Q: The target is a putative NAD(P)H nitroreductase from Flavobacteriales: MKYNLSEINALIKDRRTIYPEFFSDRKVHREQVELLLNNAIWAPSHGMTQPWRFKIFMDEGKTRLGEFLRDMYIEKTPKDEVNEIKLGRMTNRPAKASAVIAICMERQPSEQIPEIEEIEAVACAVQNMHLTATAYGLGGFWSSPKLIYTDEMKNFLDIGEKDRCLGLFYIGYPGEEWPKGQRKPIEYVTEWIQK

The starting nanobody, numbered sequentially along its chain, is: QWQLVESGGGLVQAGGSLRLSCTASGFGVRDYAMGWYRQTAGNEREWVAFISDEDIINYADSVEGRFTISRDNAKNTVYLQMNSLKPEDTAVYYCAAGFGGEMSEVSFPYWGQGTPVTVSS

Here is the predicted structure of the unmutated complex.
Amino acid sequence: MKYNLSEINALIKDRRTIYPEFFSDRKVHREQVELLLNNAIWAPSHGMTQPWRFKIFMDEGKTRLGEFLRDMYIEKTPKDEVNEIKLGRMTNRPAKASAVIAICMERQPSEQIPEIEEIEAVACAVQNMHLTATAYGLGGFWSSPKLIYTDEMKNFLDIGEKDRCLGLFYIGYPGEEWPKGQRKPIEYVTEWIQK
Amino acid sequence: QWQLVESGGGLVQAGGSLRLSCTASGFGVRDYAMGWYRQTAGNEREWVAFISDEDIINYADSVEGRFTISRDNAKNTVYLQMNSLKPEDTAVYYCAAGFGGEMSEVSFPYWGQGTPVTVSS
């Protein structure tokens, strides 16, 4: 065994969402984002399709993303139902983050494997990325509002009709204490079938 | 700035009911995730109920079917209706506000002072 199990257990249990509202002004550098991506690609995939595709928004790219999200919220929300606080989040959250990663899935062109397994592979890649962020002391936030699953989002990201966006992953240094977590004990989620 | 004030706690017989209220100021309860936690002496706070800013609701296994979380945006108040109460439900109940939903877990930076609930046998 090459690794300390206690440290791995602690890392897995310590991983938390940090919302962009609680990021500090400290900047995450490109090299740190590259580390996250380098670990993300070690997720398994059926048939080695490696369906994960990452589009990184930094600097002015974040402003462009925020404006797109704001405009889509306005377009798809009945005028009487627009929430000014949620509207503000569309531009403020990208602006608060050091980087925002659009999490995309490239569907296998031949469609030989079930699509759900390509979605699962991308989810594993994002989890690798999130664990790496935690180990580096970085906060991550995986956002998947309804706008993510629209044709307009696909067009904005310049991905194909069979492809999917699975969310936006926001990265930043936490500005507050690291939050504690809680999970159901495994007894509530486990059935042993030994006969 | 942001404040949460719980009320409605008290002493109740097993099998009885209580409704806890959590009134917010400085922000709108409709715009944030809201939750209820409880704490017994010598233990960490445990999660009880959650309602997202999109009305996604979930409960701890120990209270599901007996407790109901709800939100009244006009009164800026979140409720916890507690039915079929058991002695094990005895705790200080806390309201929390923050963020949650989608592929992300809940994050509650803001807490009320708590309201004690005692369920006698």
């Amino acid at each position: 065994m090459k690794y300390n199990l206690s440290e791995i257990n602690a890392l897995i249990k310590d991983r938390r969402t940090i919302y962009p509202e609680f990021f500090s002004d400290r900047k995450v550098h490109r090299e740190q984002v590259e580390l996250l991506l380098n670990n993300a690609i070690w997720a398994p995939s059926h048939g080695m399709t490696q369906p994960w595709r990452f589009k990184i928004f930094m600097d002015e790219g974040k402003t462009r993303l925020g404006e797109f999200l704001r405009d889509m919220y306005i377009e798809k929300t009945p005028k009487d139902e627009v929430n000014e606080i949620k509207l503000g989040r569309m531009t403020n959250r990208p602006a608060k983050a050091s980087a925002v990663i659009a999490i995309c899935m490239e569907r296998q062109p031949s469609e030989q494997i079930p699509e759900i397994e390509e979605i699962e592979a991308v989810a594993c890649a994002v989890q690798n990325m999130h664990l790496t962020a935690t180990a580096y002391g970085l906060g991550g936030f995986w956002s998947s509002p309804k706008l993510i699953y629209t044709d307009e989002m696909k067009n904005f990201l310049d991905i194909g009709e069979k492809d999917r966006c699975l969310g936006l992953f926001y990265i930043g240094y936490p500005g507050e204490e690291w939050p504690k977590g809680q999970r159901k004990p495994i007894e509530y989620v486990t059935e042993w079938i030994q006969k | 700035q942001w404040q949460l004030v719980e009320s409605g706690g008290g002493l109740v017989q097993a099998g009885g009911s209580l409704r806890l209220s959590c009134t917010a100021s400085g922000f709108g309860v409709r715009d944030y995730a809201m939750g209820w936690y409880r704490q017994t002496a010598g233990n960490e706070r445990e999660w009880v109920a959650f309602i997202s800013d999109e009305d996604i609701i979930n409960y701890a296994d120990s209270v599901e079917g007996r407790f109901t979380i709800s939100r009244d945006n006009a009164k800026n108040t979140v409720y916890l209706q507690m039915n079929s109460l058991k002695p094990e439900d005895t705790a200080v109940y806390y309201c929390a506000a923050g963020f949650g939903g989608e592929m992300s877990e809940v994050s509650f930076p803001y807490w009320g002072q708590g309201t004690p609930v005692t369920v006698s046998s």

A: Every structure and binding outcome here is a computed prediction, not a measurement.

Q: Is the F99Y, M103H, E105T mutant a stronger or weaker binder than the start, our first reference?

A: Far weaker, by prediction. All three sites lie in CDR3. In the reference, Phe99 rests against the target's Tyr19, Glu21, Phe22 and Arg89, Met103 lies against target Trp142, and Glu105 forms salt bridges with target Arg15 and Arg183. The mutant cannot be placed reliably. Losing the negative charge is a plausible cause, though the mutations are not separated.

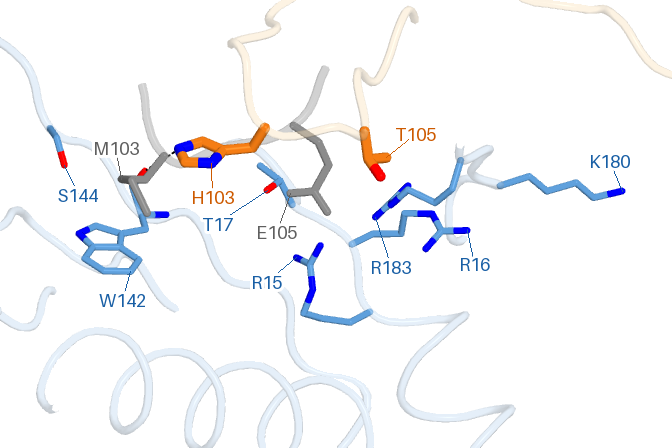
E105T and M103H near target Arg15, Trp142 and Arg183, with old side chains gray, new ones orange and target residues blue. Here and below, any dashes link polar atoms that lie close in one sampled model; only those that persist from model to model count as bonds in the text.

Q: True or false: F99Y, S104H and E105D together strengthen binding.

A: False; predicted binding gets much weaker, with no dependable pose. The binder's Ser104 fits against target Thr17 and Phe141 and hydrogen-bonds to the backbone of target Trp142. Histidine may be too bulky there, but the added hydroxyl at 99 or the shorter acid at 105 could also matter.

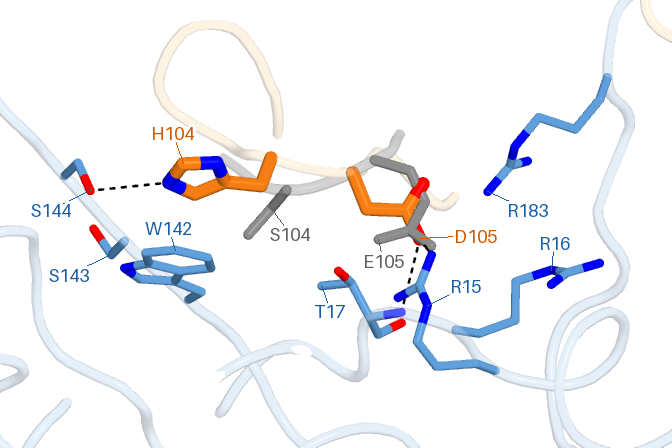
E105D and S104H beside target Arg15, Thr17, Trp142 and Arg183.

Q: Are Y32W, F99Q and E102T harmful or helpful to the complex?

A: Very harmful, as modelled. Tyr32 in CDR1 only grazes target Ile85 and Arg89, while Glu102 in CDR3 hydrogen-bonds to target Ser143 and touches the neighbouring Ser144 and Pro145. The new contacts are uncertain, but threonine has less reach than glutamate, and glutamine at 99 offers no ring to the target's Tyr19 and Phe22.

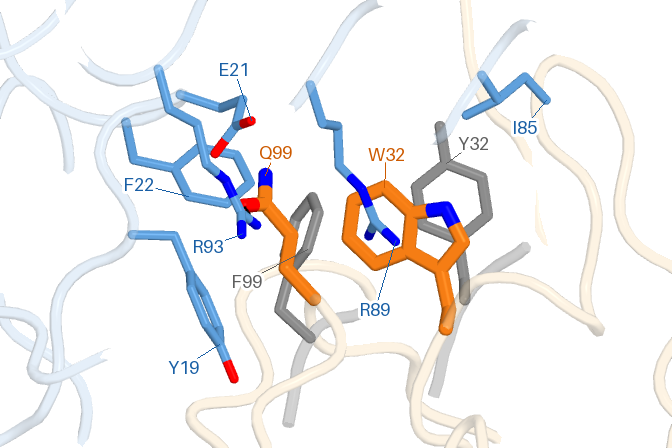
F99Q and Y32W with target Tyr19, Phe22, Ile85 and Arg89.

Q: Does the R30Q, Y32W, S104L mutant bind more strongly or more weakly than the reference?

A: Much more weakly, according to the prediction, which finds no convincing fit. The binder's Arg30, in CDR1, just brushes target Asn83, and its Tyr32 is similarly peripheral. That puts some suspicion on leucine crowding the Ser104 site, although the larger ring at 32 cannot be excluded.

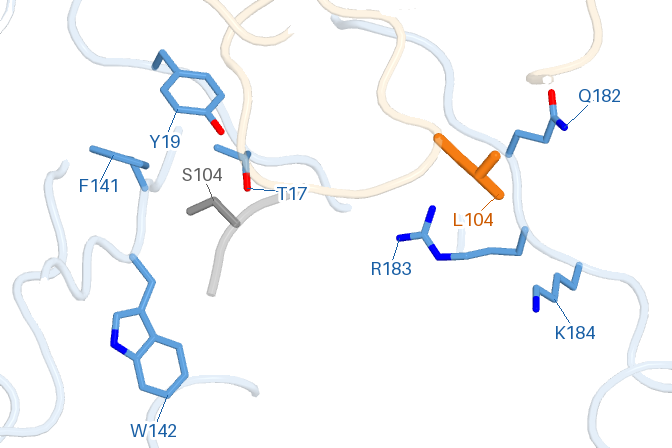
S104L, laid onto the reference pose, among target Thr17, Phe141 and Trp142.

Q: True or false: G100N with E105R improves binding.

A: False; computed binding falls sharply, and the pose is unresolved. The binder's Gly100 makes a backbone hydrogen bond to target Tyr19, and adding a side chain may distort the loop. Arginine at 105 would bring positive charge toward target Arg15 and Arg183, probably turning attraction into repulsion.

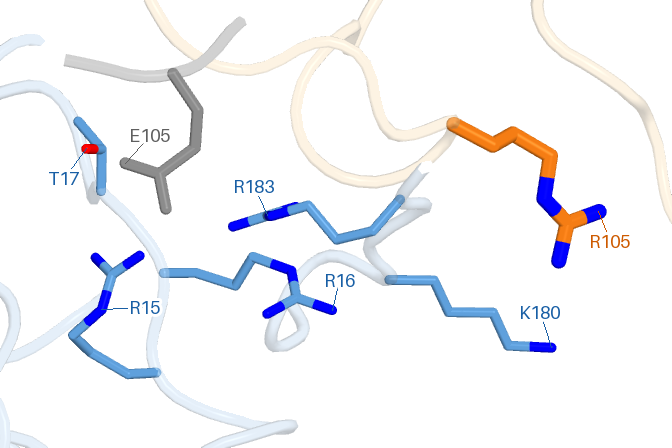
E105R, superimposed on the reference pose, near target Arg15, Thr17 and Arg183.

Q: Do R30K and E105D harm or help the complex?

A: They are predicted to help, and this mutant becomes the reference. The binder's Lys30 skims target Asn83, as arginine does. Its Asp105 keeps the salt bridges and the hydrogen bonds to target Thr17 and Tyr19, and adds contact with target Arg16, while its Glu102 loses touch with target Pro145. The shorter acid may sit more snugly, but neither mutation is tested alone.

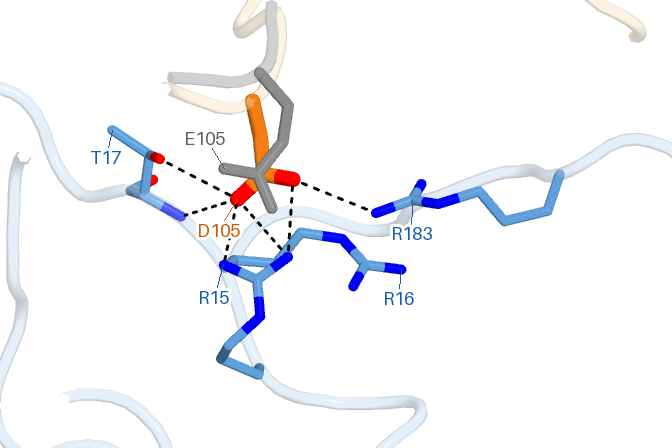
E105D with target Arg15, Arg16, Thr17 and Arg183.

Q: Is the F99H, G100K, D105W mutant stronger or weaker than this new reference?

A: Its expected binding is far weaker, and no trustworthy pose emerges. Tryptophan cannot replace the salt bridges of the binder's Asp105. Histidine also makes position 99 more polar, and lysine adds bulk and charge where glycine lightly meets target Tyr19. Any of these could contribute.

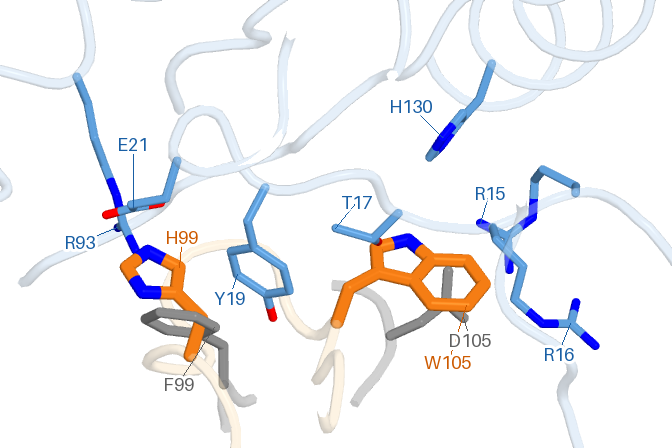
D105W and F99H, overlaid on the reference pose, near target Arg15, Thr17, Tyr19 and Glu21.

Q: True or false: D105E plus S107Y strengthens binding.

A: False; predicted binding is essentially unchanged, so the reference stays. Ser107 in CDR3 touches target Tyr19, and tyrosine extends that contact to Phe22 and Pro179, whose rings suit an aromatic partner. The binder's Glu105 keeps the salt bridges but gives up target Arg16. A gain and a loss may be cancelling.

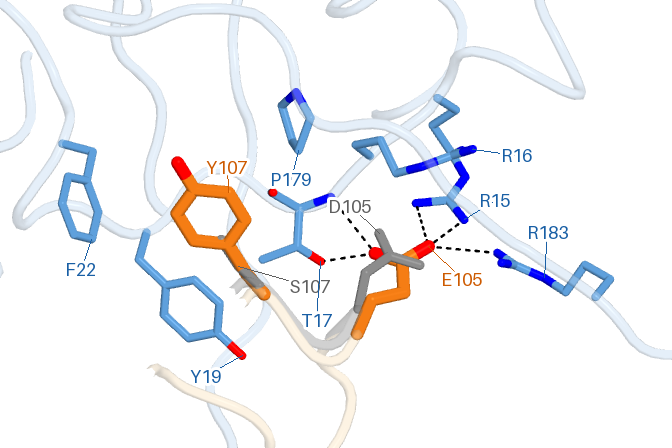
D105E and S107Y with target Arg15, Tyr19, Phe22, Pro179 and Arg183.

Q: Is combining D31S, M103F and S104F harmful or helpful?

A: Severely harmful in the prediction, which leaves the binder's placement in doubt. Asp31 in CDR1 hydrogen-bonds to target Asn83, leans on target Ile85 and bonds through its backbone to target Arg89. Serine may preserve only part of this, and adjacent phenylalanines could overfill the space by the target's Phe141 and Trp142.

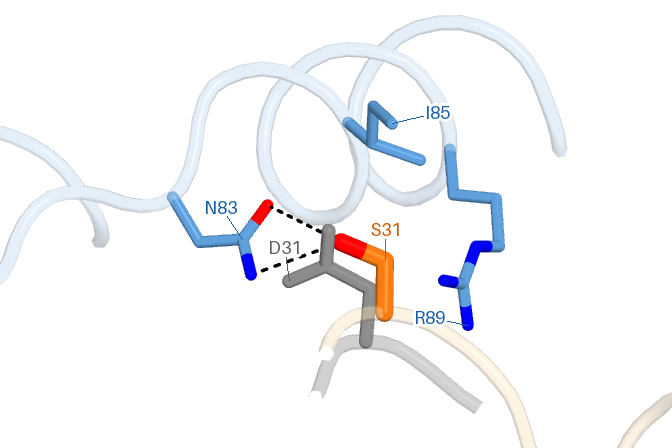
D31S beside target Asn83, Ile85 and Arg89.

Q: Do F99M and D105W make a stronger or weaker binder?

A: A far weaker one, as computed, without a reliable bound structure. Methionine keeps position 99 hydrophobic but lacks a flat ring to set against target Tyr19 and Phe22. Tryptophan again removes the acid facing the target's arginines, so methionine's own effect is unknown.

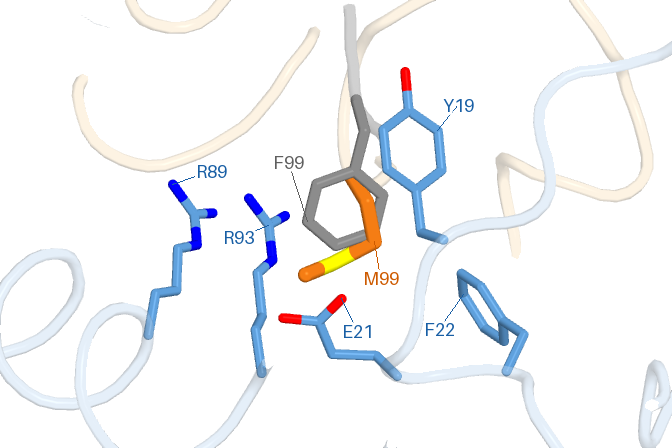
F99M among target Tyr19, Glu21, Phe22 and Arg89.

Q: True or false: D31I, E102A and P109D tighten binding.

A: False; modelled binding gets weaker. The binder's Ile31 lies against target Asn83, Ile85 and Lys86 but loses aspartate's hydrogen bonds. Its Ala102 only grazes target Ser144, whereas glutamate bonds to that residue's backbone and to target Ser143. In CDR3, Asp109 still touches target Phe22, though a charge probably suits that ring less than proline does. These costs seem to outweigh a new salt bridge from binder Asp53 to target Lys86.

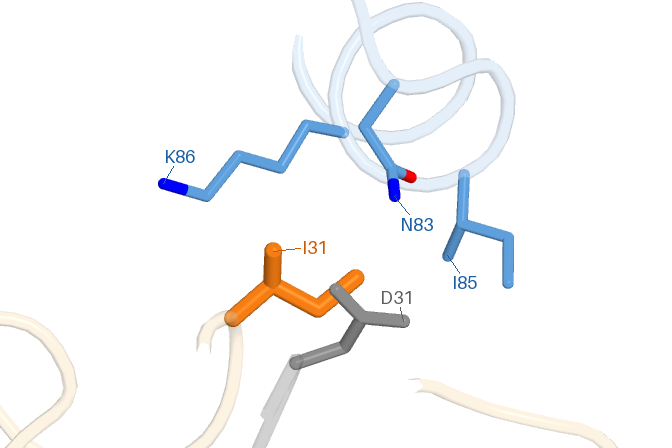
D31I next to target Asn83, Ile85 and Lys86.

Q: Are K30S and D105E harmful or helpful together?

A: Harmful, by prediction. The binder's Ser30 loses lysine's faint contact with target Asn83, and its Glu105 retains the salt bridges without touching target Arg16. This fits an advantage for lysine at 30, aspartate at 105, or both.

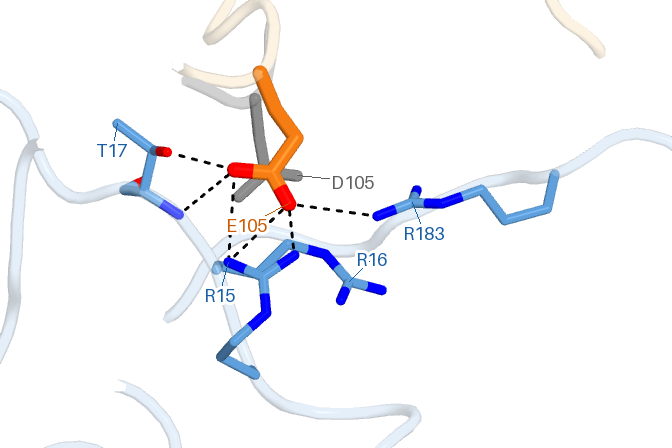
D105E beside target Arg15, Arg16, Thr17 and Arg183.

Q: Is the K30Y, E102T, D105S mutant stronger or weaker than the reference?

A: Predicted binding is much weaker, and the new contacts cannot be assigned. Serine at 105 can form hydrogen bonds but has no charge for target Arg15 and Arg183, and threonine at 102 may fall short of target Ser143. The binder's Lys30 has little contact to lose.

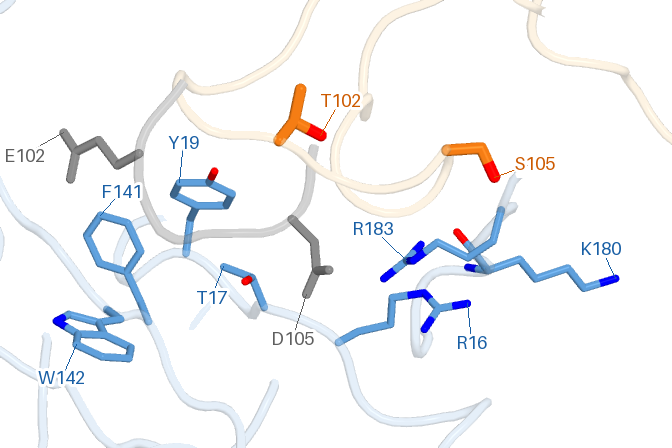
D105S and E102T, placed on the reference pose, near target Thr17, Trp142 and Arg183.

Q: True or false: M103Y with D105A strengthens binding.

A: False; binding is expected to drop steeply, with no settled pose. Alanine removes the salt bridges and side-chain hydrogen bonding of the binder's Asp105. A rigid tyrosine at 103 may also adapt to target Trp142 less well than flexible methionine.

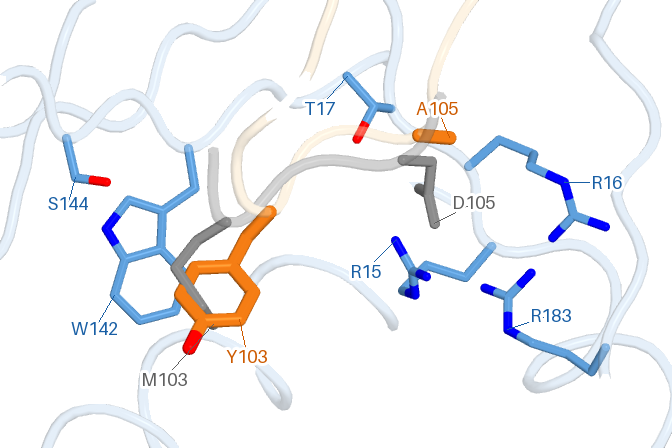
D105A and M103Y, laid over the reference pose, with target Arg15, Trp142 and Arg183.

Q: Do D105I and S107K hurt or help the complex?

A: They hurt it badly in the model, which gives no credible arrangement. Isoleucine puts a hydrocarbon where the binder's Asp105 pairs with the target's arginines. Lysine replaces the serine touching target Tyr19, adding positive charge near an already basic surface, which may compound the loss.

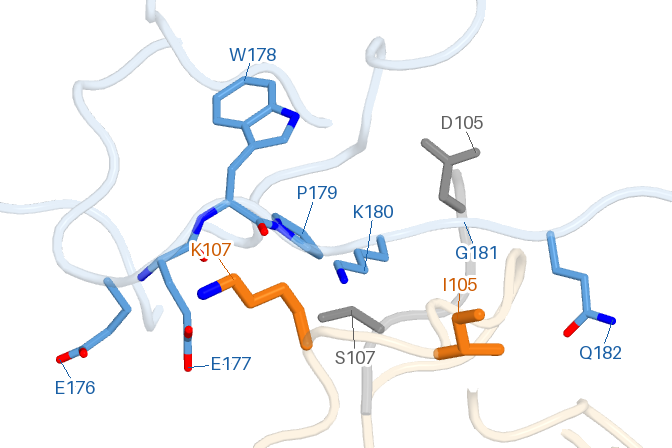
D105I and S107K with the target stretch from Glu176 to Gln182.

Q: Is the E54A, D105N mutant a stronger or weaker binder?

A: Far weaker, as predicted, and its position on the target is unclear. Alanine removes the salt bridge from Glu54 in CDR2 to target Lys86. Asparagine at 105 has nearly aspartate's shape but is neutral. The result suggests that charge matters, without showing which acid matters more.

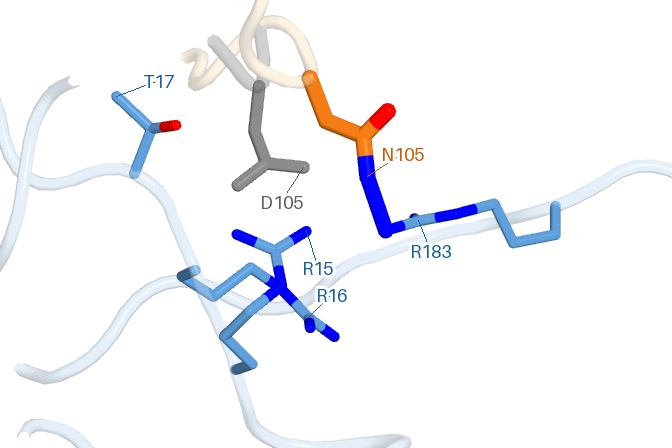
D105N near target Arg15, Arg16, Thr17 and Arg183.

Q: True or false: S52T, D105E and S107Y together strengthen binding.

A: True, predicted binding improves, and this mutant becomes the reference. The binder's Tyr107 reaches beyond target Tyr19 to Phe22 and Pro179, its Glu105 keeps the salt bridges while losing target Arg16, and its Glu102 regains target Pro145. Only S52T distinguishes this from the roughly neutral D105E, S107Y mutant, so it appears to tip the balance. Yet neither serine nor threonine at this CDR2 position has lasting contact with the target, so direct contacts do not explain its effect.

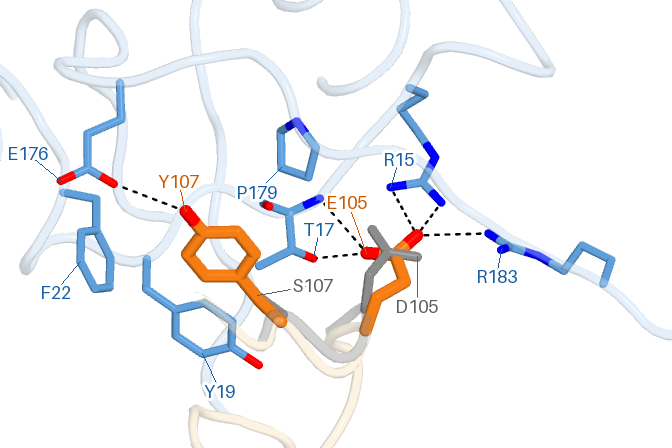
D105E and S107Y among target Arg15, Tyr19, Phe22, Pro179 and Arg183.

Q: Which design ranks best overall?

A: That last mutant, predicted to bind far better than the start, with moderate confidence in its interface. It carries R30K, S52T and S107Y, with position 105 back at glutamate: QWQLVESGGGLVQAGGSLRLSCTASGFGVKDYAMGWYRQTAGNEREWVAFITDEDIINYADSVEGRFTISRDNAKNTVYLQMNSLKPEDTAVYYCAAGFGGEMSEVYFPYWGQGTPVTVSS

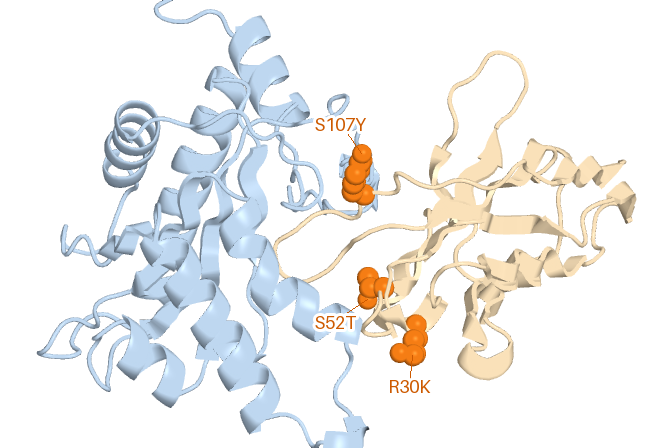
The whole final complex, with the target pale blue, the binder pale orange and side chains that differ from the start as orange spheres.

Q: What does this target want from a binder?

A: The predictions favor an acid at binder position 105, either aspartate or glutamate, facing target Arg15 and Arg183. Around it in CDR3, they favor aromatic Phe99, hydrogen-bonding Glu102, flexible Met103, small Ser104 and nonpolar Pro109. Tyr107 broadens the contact and does best alongside Thr52.

Outside CDR3, the best design keeps Lys30 and sets Asp31 against target Asn83. Its Glu44, Asp53 and Asp61 pair with the target's Lys180, Arg89 and Lys184, respectively, matching acids to a basic surface.

The predictions argue against a neutral or positive residue at 105, bulk at 104, replacing Phe99, and stripping hydrogen bonds from 31 and 102. Because these mutations come in combinations, each preference is an inference, with the acid at 105 the best supported.